The starting design was a 64-residue helical minibinder against a DUF6876 family protein from Pseudomonadota, whose sequence here may represent a single domain.

Target sequence: MISTEDLRHELAHCTGSENWYKHSLTALVYTDGVKLFAEKAGAYWLLDIVGTEMLKLVRGDDRFASITMTVTEGNKVVIVARQVDANGDDVTTYTKPIEYTDCPVGEWKFFLINDGEQIVMLLISEY

Starting design: MTLEEKIEKAMRFMKEEMELTDEQAEEAKKRVKEYLEENGFDFKSKKASQAEIKKIFLIEARKL

Here is the predicted structure of the unmutated complex.
């Protein structure tokens, strides 16, 4: 299992994406950096959740969501999506607790952006 | 909501999500305003969505 520090070091190199990957079961598209995260953290299950449960979040008025996967001691996880509502206020639009992950402890952040043609999950550093 | 208000709200959101310092967020906001002005966004008449402003903010903040 990769350490938090080693994983952050590897992800820091992902400052742009050369390739775009389609999720096998959903309309989700993801970047080189998200692929690296899923492989190194053993977290392809996160892409499944995003693709099956979260695409609808960016098909409405705000097409730009943040996703935070918080892993705590004991391998417990909370997945949270945040957006801006019609009044301009920050709002939590999705919360899902997960009982176990092999992903290292930390907060792992992504954006989910609908550009009108594709819905793309990417690392904050990659946009 | 005015474009200025949208920019302030987007900055607050993106500052938190990208973990920016106050200085970084203010500089990115300045650059967002410059971008919008250069591209014909009149604060009184032309509108940009929250998602568009957040995307521009992300681009400008990453340059810092």
């Amino acid at each position: 299992m990769i350490s938090t520090e080693d994983l952050r070091h590897e992800l820091a190199h992902c400052t742009g994406s050369e390739n775009w990957y389609k999720h096998s079961l959903t309309a989700l598209v993801y970047t080189d950096g998200v692929k690296l995260f899923a492989e190194k953290a053993g977290a392809y299950w996160l892409l499944d959740i995003v693709g099956t449960e979260m695409l609808k979040l960016v098909r409405g008025d705000d097409r730009f969501a943040s996703i935070t996967m918080t892993v705590t001691e004991g391998n417990k996880v909370v997945i949270v999506a945040r957006q801006v509502d019609a009044n301009g206020d920050d709002v939590t639009t999705y919360t899902k607790p997960i009982e176990y992950t092999d992903c290292p402890v930390g907060e792992w952040k992504f954006f989910l952006i609908n550009d009108g043609e594709q819905i793309v999950m990417l690392l904050i550093s990659e946009y | 909501m005015t474009l200025e208000e949208k920019i302030e709200k987007a900055m607050r959101f993106m500052k938190e999500e990208m973990e920016l310092t106050d200085e970084q967020a203010e500089e990115a906001k300045k650059r967002v305003k410059e971008y919008l002005e250069e591209n014909g966004f009149d604060f009184k008449s032309k509108k940009a969505s929250q998602a568009e402003i957040k995307k521009i903010f992300l681009i400008e903040a990453r340059k810092l």

The binder laid helices 1 and 3 across a set of target strands and their neighboring loops. Helix 1 reached the target's S66, R82, V84, F111 and the G88–D90 stretch, while helix 3 ran from V84 and D62 over F64 to the C-terminal Y127. None of these binders was made or assayed; all structures and binding effects are predictions. Each design carried one binder mutation and was compared with the reference, the best design up to that point.

## Design 1: K55V

K55V scored below the reference, still the starting design. In helix 3, the lysine had laid its long aliphatic stem against the target's F64, I113 and Y127. The valine variant could not be placed with confidence, possibly because a short, branched side chain cannot span those residues.

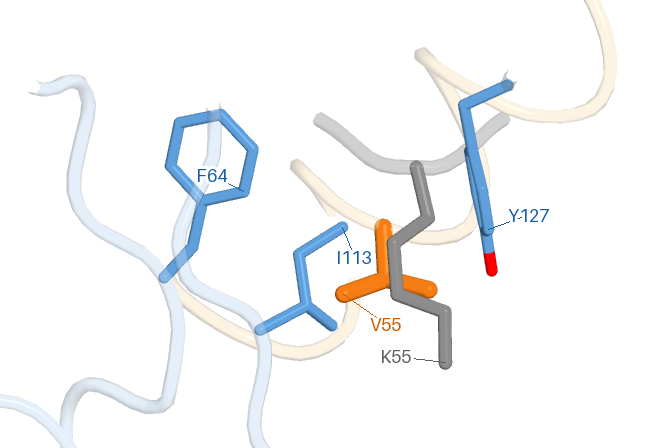
K55V beside target F64, I113 and Y127, with the old side chain gray, the new one orange and target residues blue. Throughout, dashed lines are the polar contacts of just the one model drawn; a bond that most other predictions lack is treated as absent in the text.

## Design 2: F13I

F13I was expected to hurt binding. The phenylalanine of helix 1 had covered the target's R82, Q83, V84 and D90, and no reliable complex emerged with isoleucine. Hydrophobicity alone seemed insufficient where a broad, flat ring had been.

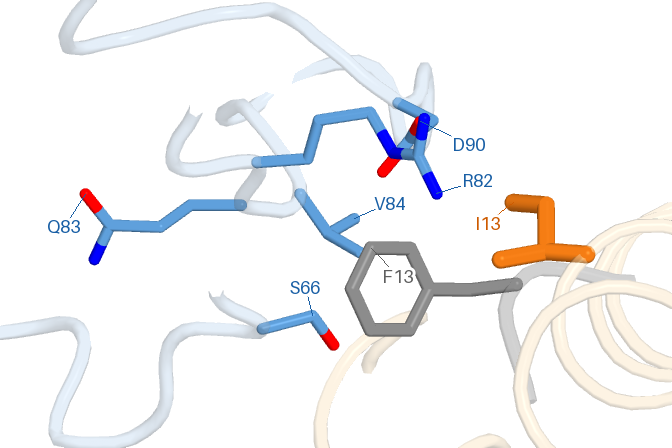
F13I with target S66, R82, Q83, V84 and D90.

## Design 3: R12A

R12A scored about level with the reference and was not kept. The helix 1 arginine had formed a hydrogen bond to the backbone of target G88 and a salt bridge with D90, whereas alanine made no lasting contact. These polar interactions apparently added little, perhaps because water competes for them.

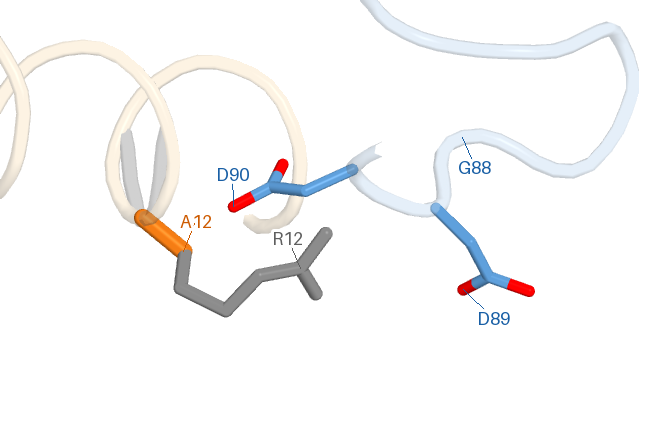
R12A near target G88, D89 and D90.

## Design 4: K54R

K54R came in below the reference. From helix 3, the lysine had paired with target D62, hydrogen-bonded to the F64 backbone and rested against F64 and V84. Arginine preserved the charge but left the binding mode uncertain, suggesting that the site suited a compact amine better than a wide guanidinium group.

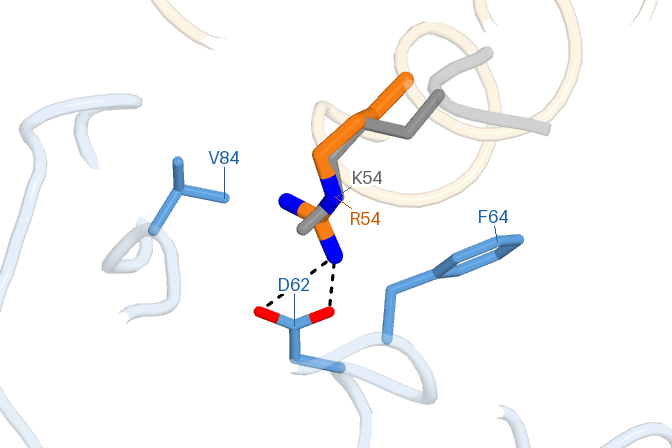
K54R among target D62, F64 and V84.

## Design 5: R62Y

R62Y was expected to hurt. Near the end of helix 3, the arginine had hydrogen-bonded to the backbones of target T15, S125 and Y127 and leaned on the last two. The tyrosine variant had no well-defined placement; a rigid ring may fit poorly among those backbone groups.

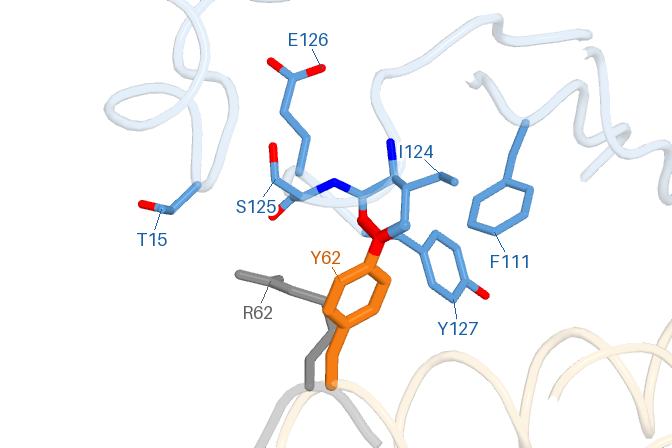
R62Y with target T15, F111 and I124 through Y127.

## Design 6: M18I

With M18I, predicted binding was essentially unchanged, and the reference stood. The helix 1 methionine had packed against target I124, while isoleucine only grazed I124 and F111. The binder's R62 also traded its backbone hydrogen bond from target S125 to I124 and stopped packing against S125 and Y127. This edge of the interface appeared to tolerate some rearrangement.

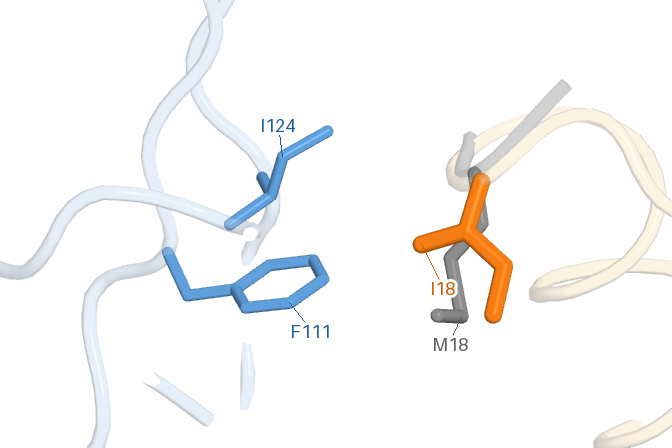
M18I next to target F111 and I124.

## Design 7: E17Y

E17Y scored below the reference. The helix 1 glutamate had touched and hydrogen-bonded to target S66 and formed salt bridges with R82 and K109. Tyrosine, which yielded no dependable model of the complex, removed the charge complementing this basic patch and added bulk; either could have been the cause.

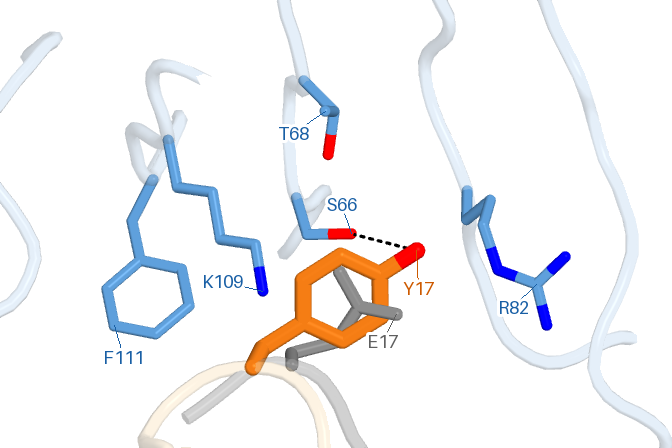
E17Y facing target S66, T68, R82, K109 and F111.

## Design 8: I59F

Binding was predicted to suffer with I59F. The helix 3 isoleucine had packed against target Y127. Although phenylalanine can in principle stack with a tyrosine, the variant's position was unresolved, and the larger ring may have lacked room.

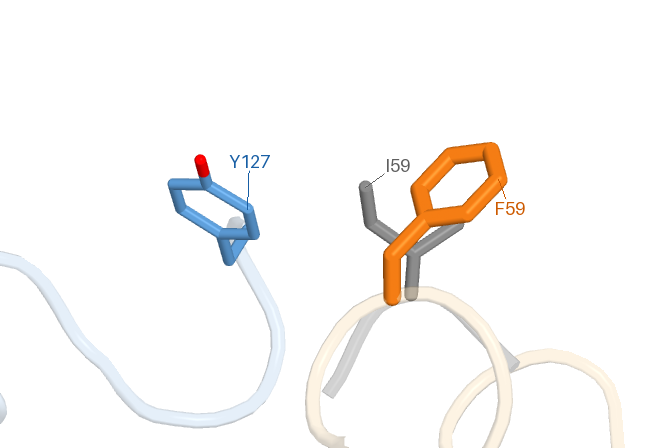
I59F near target Y127, with the variant laid onto the earlier design's pose.

## Design 9: F13N

F13N also fell below the reference. A small polar amide replaced the helix 1 ring that had covered target R82 through V84 and D90, and no convincing arrangement was found. Together with F13I, this pointed to a need for the size and shape of an aromatic ring.

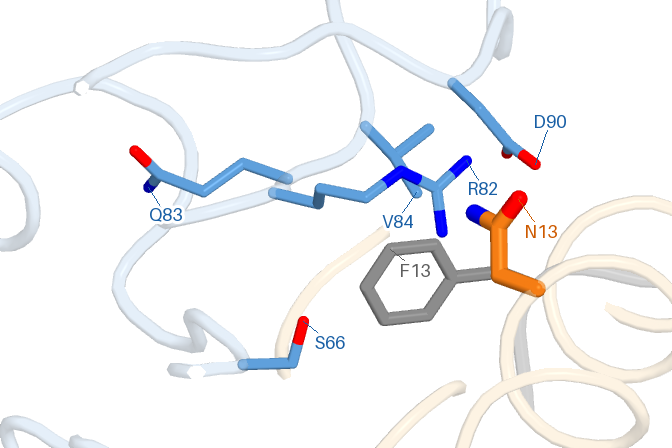
F13N with target S66, R82, Q83, V84 and D90, the variant superposed on the earlier design's pose.

## Design 10: K54W

K54W was expected to hurt binding. Tryptophan could not reproduce the lysine's salt bridge with target D62, and the variant did not settle into a credible complex. Both replacements at this helix 3 position were bulkier than lysine, consistent with limited space beside target F64 and V84.

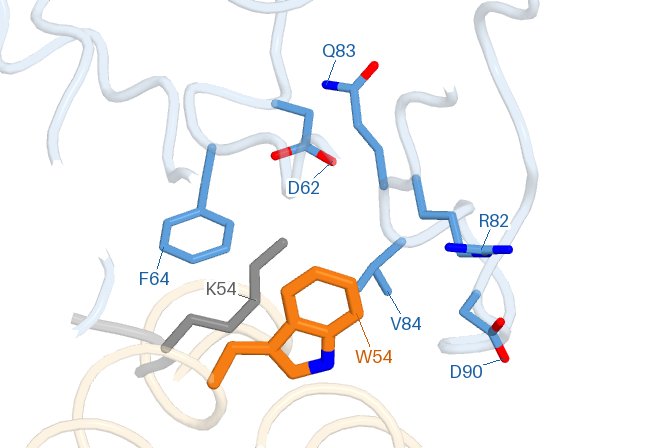
K54W with target D62, F64, R82, Q83, V84 and D90.

## Design 11: Q50M

Q50M scored far above the starting design and became the reference. In helix 3, glutamine and methionine both packed against target V84, and elsewhere the binder's K55 lost its contact with target Y127. The contacts alone did not explain so large a gain. Plausibly, a nonpolar thioether suited the valine better than an amide, which must shed water to lie there.

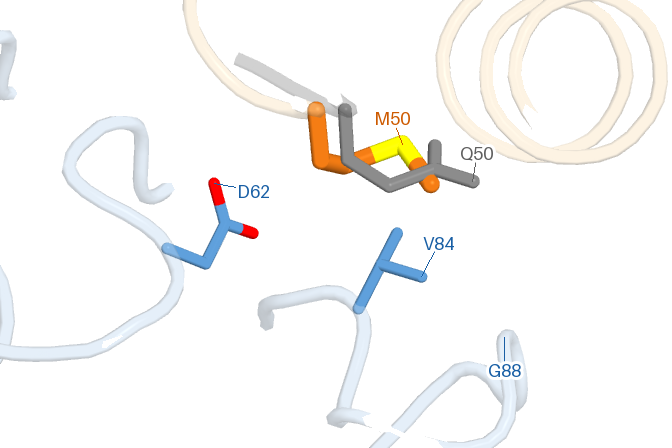
Q50M near target D62, V84 and G88.

## Design 12: M14F

Added to the Q50M design, M14F scored far below it. The helix 1 methionine had nestled against target F64 and F111, and with phenylalanine the binder's placement became unreliable. A flexible chain probably adapted to those two rings in a way that a third rigid ring could not.

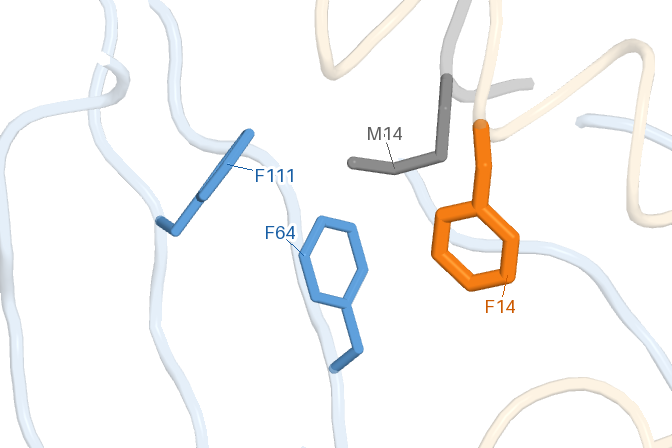
M14F beside target F64 and F111.

## Design 13: E16L

E16L was expected to make little difference and was not adopted. In the reference, this helix 1 glutamate sat near the like-charged target D90. Leucine removed that pairing but merely brushed target R82, D90 and K109, while the binder's F13 gained contact with target F64. Any repulsion at this position was probably minor.

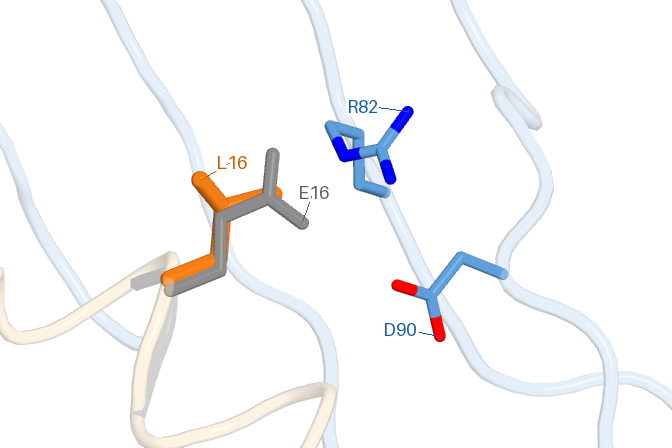
E16L near target R82 and D90.

## Design 14: A51L

A51L scored below the reference. Like the helix 3 alanine, leucine packed against target R63 and F64. The binder's M18, K54 and K55 gained contacts with target I124, V84 and Y127, respectively, while K55 lost I113. The added contacts brought no predicted benefit, perhaps because the larger side chain disturbed the seating of the helix.

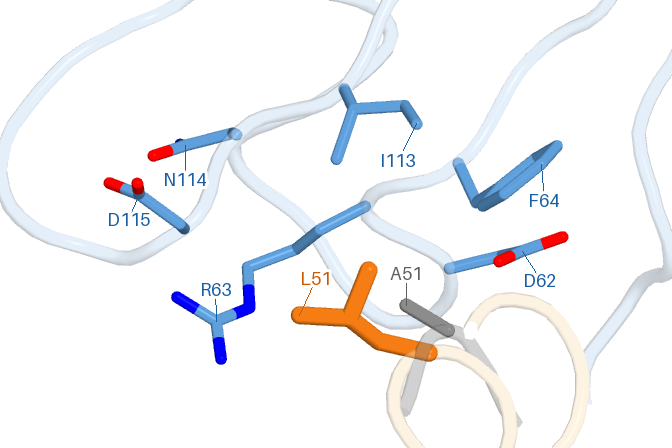
A51L with target D62, R63, F64, I113, N114 and D115.

## Design 15: R62K

R62K roughly matched the reference, which stayed in place. At the end of helix 3, lysine retained the arginine's hydrogen bonds to the backbones of target T15, S125 and Y127 and its packing on Y127. The binder's F13 and M18 also picked up target F64 and I124, respectively. One long, flexible donor evidently substituted for the other.

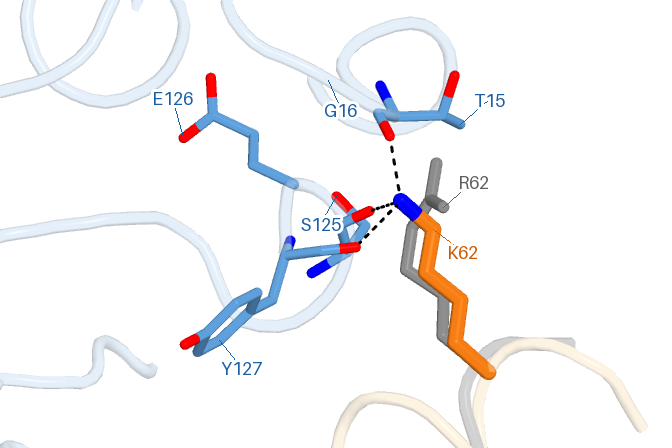
R62K with target T15, G16, S125, E126 and Y127.

## Design 16: S45K

No appreciable effect was predicted for S45K, and it was dropped. Neither serine nor lysine in this binder loop held any persistent contact with the target, which fitted the neutral result. The only new contact joined the binder's F13 to target F64.

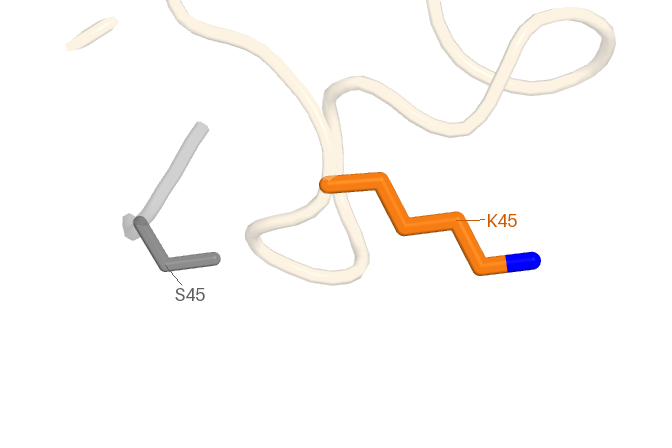
S45K, with the old binder laid onto the new pose and no target residue close enough to draw.

## Design 17: L58P

L58P was expected to hurt binding severely. The leucine had packed against the target's aromatic F64, F111 and Y127, and the proline variant produced no trustworthy pose. Proline lacks both leucine's reach and a backbone NH, so it likely gave up that packing and distorted helix 3 as well.

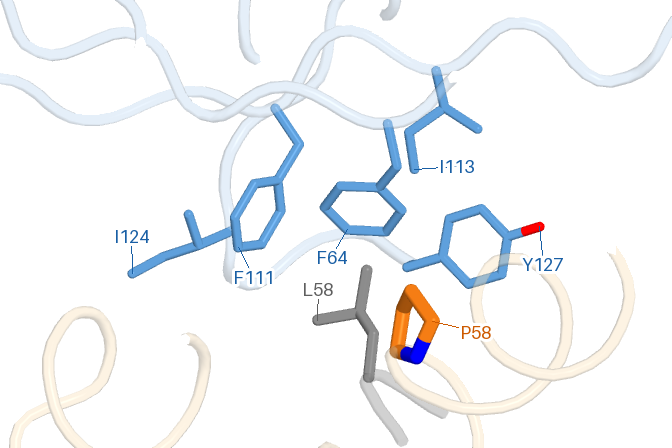
L58P with target F64, F111, I113, I124 and Y127, the variant overlaid on the earlier design's pose.

## Design 18: R62N

R62N scored above the reference and was carried forward. In place of the arginine's bonds to the target T15, S125 and Y127 backbones and its packing on Y127, asparagine hydrogen-bonded to the I124 backbone and lay against S125. The binder's M18 gained contact with target F111, and K55 regained Y127. A compact donor may have let the end of helix 3 sit more snugly than arginine, lysine or tyrosine allowed.

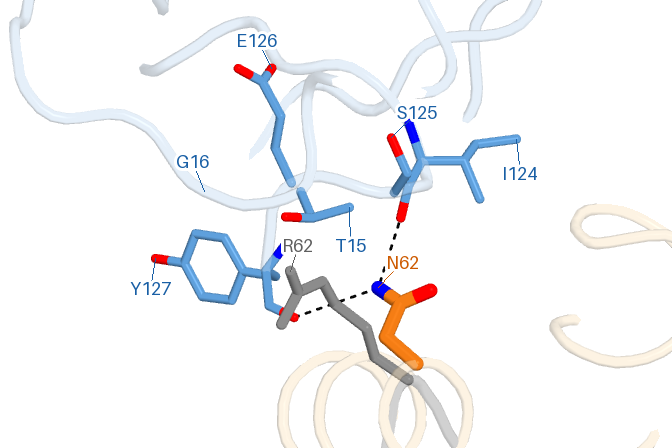
R62N with target T15, G16 and I124 through Y127.

## The best design and what the target favors

The best design, Q50M/R62N, scored far above the start, and its interface was predicted with confidence.

Final design: MTLEEKIEKAMRFMKEEMELTDEQAEEAKKRVKEYLEENGFDFKSKKASMAEIKKIFLIEANKL

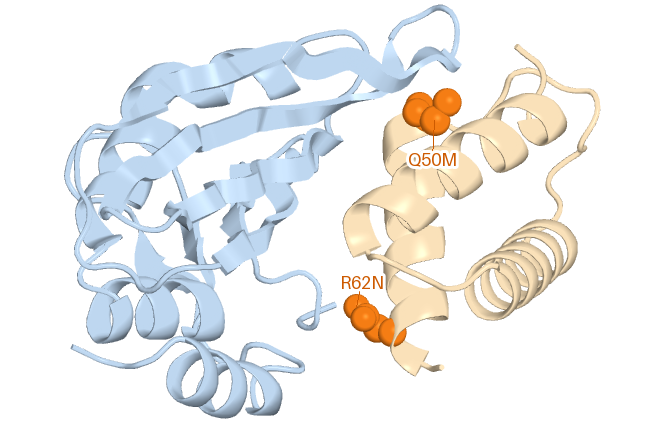
The final complex, with the target pale blue, the binder pale orange and the side chains that differ from the start as orange spheres.

The predictions favored close nonpolar packing over the target's F64, V84, F111 and Y127. On the binder, this meant an aromatic ring at position 13, flexible methionines at 14 and 50, a small alanine at 51, a long lysine stem at 55, and aliphatic residues at 58 and 59. The preferred polar residues were E17 facing the target's S66 and R82, K54 pairing with its D62, and a short amide at binder position 62 meeting its I124 backbone.

Binder positions 12, 16, 18 and 45 tolerated the single replacements tried. The predictions argued against extra bulk at 14, 51, 54 and 59, tyrosine at 17 or 62, smaller side chains at 13 and 55, and proline at 58 within helix 3.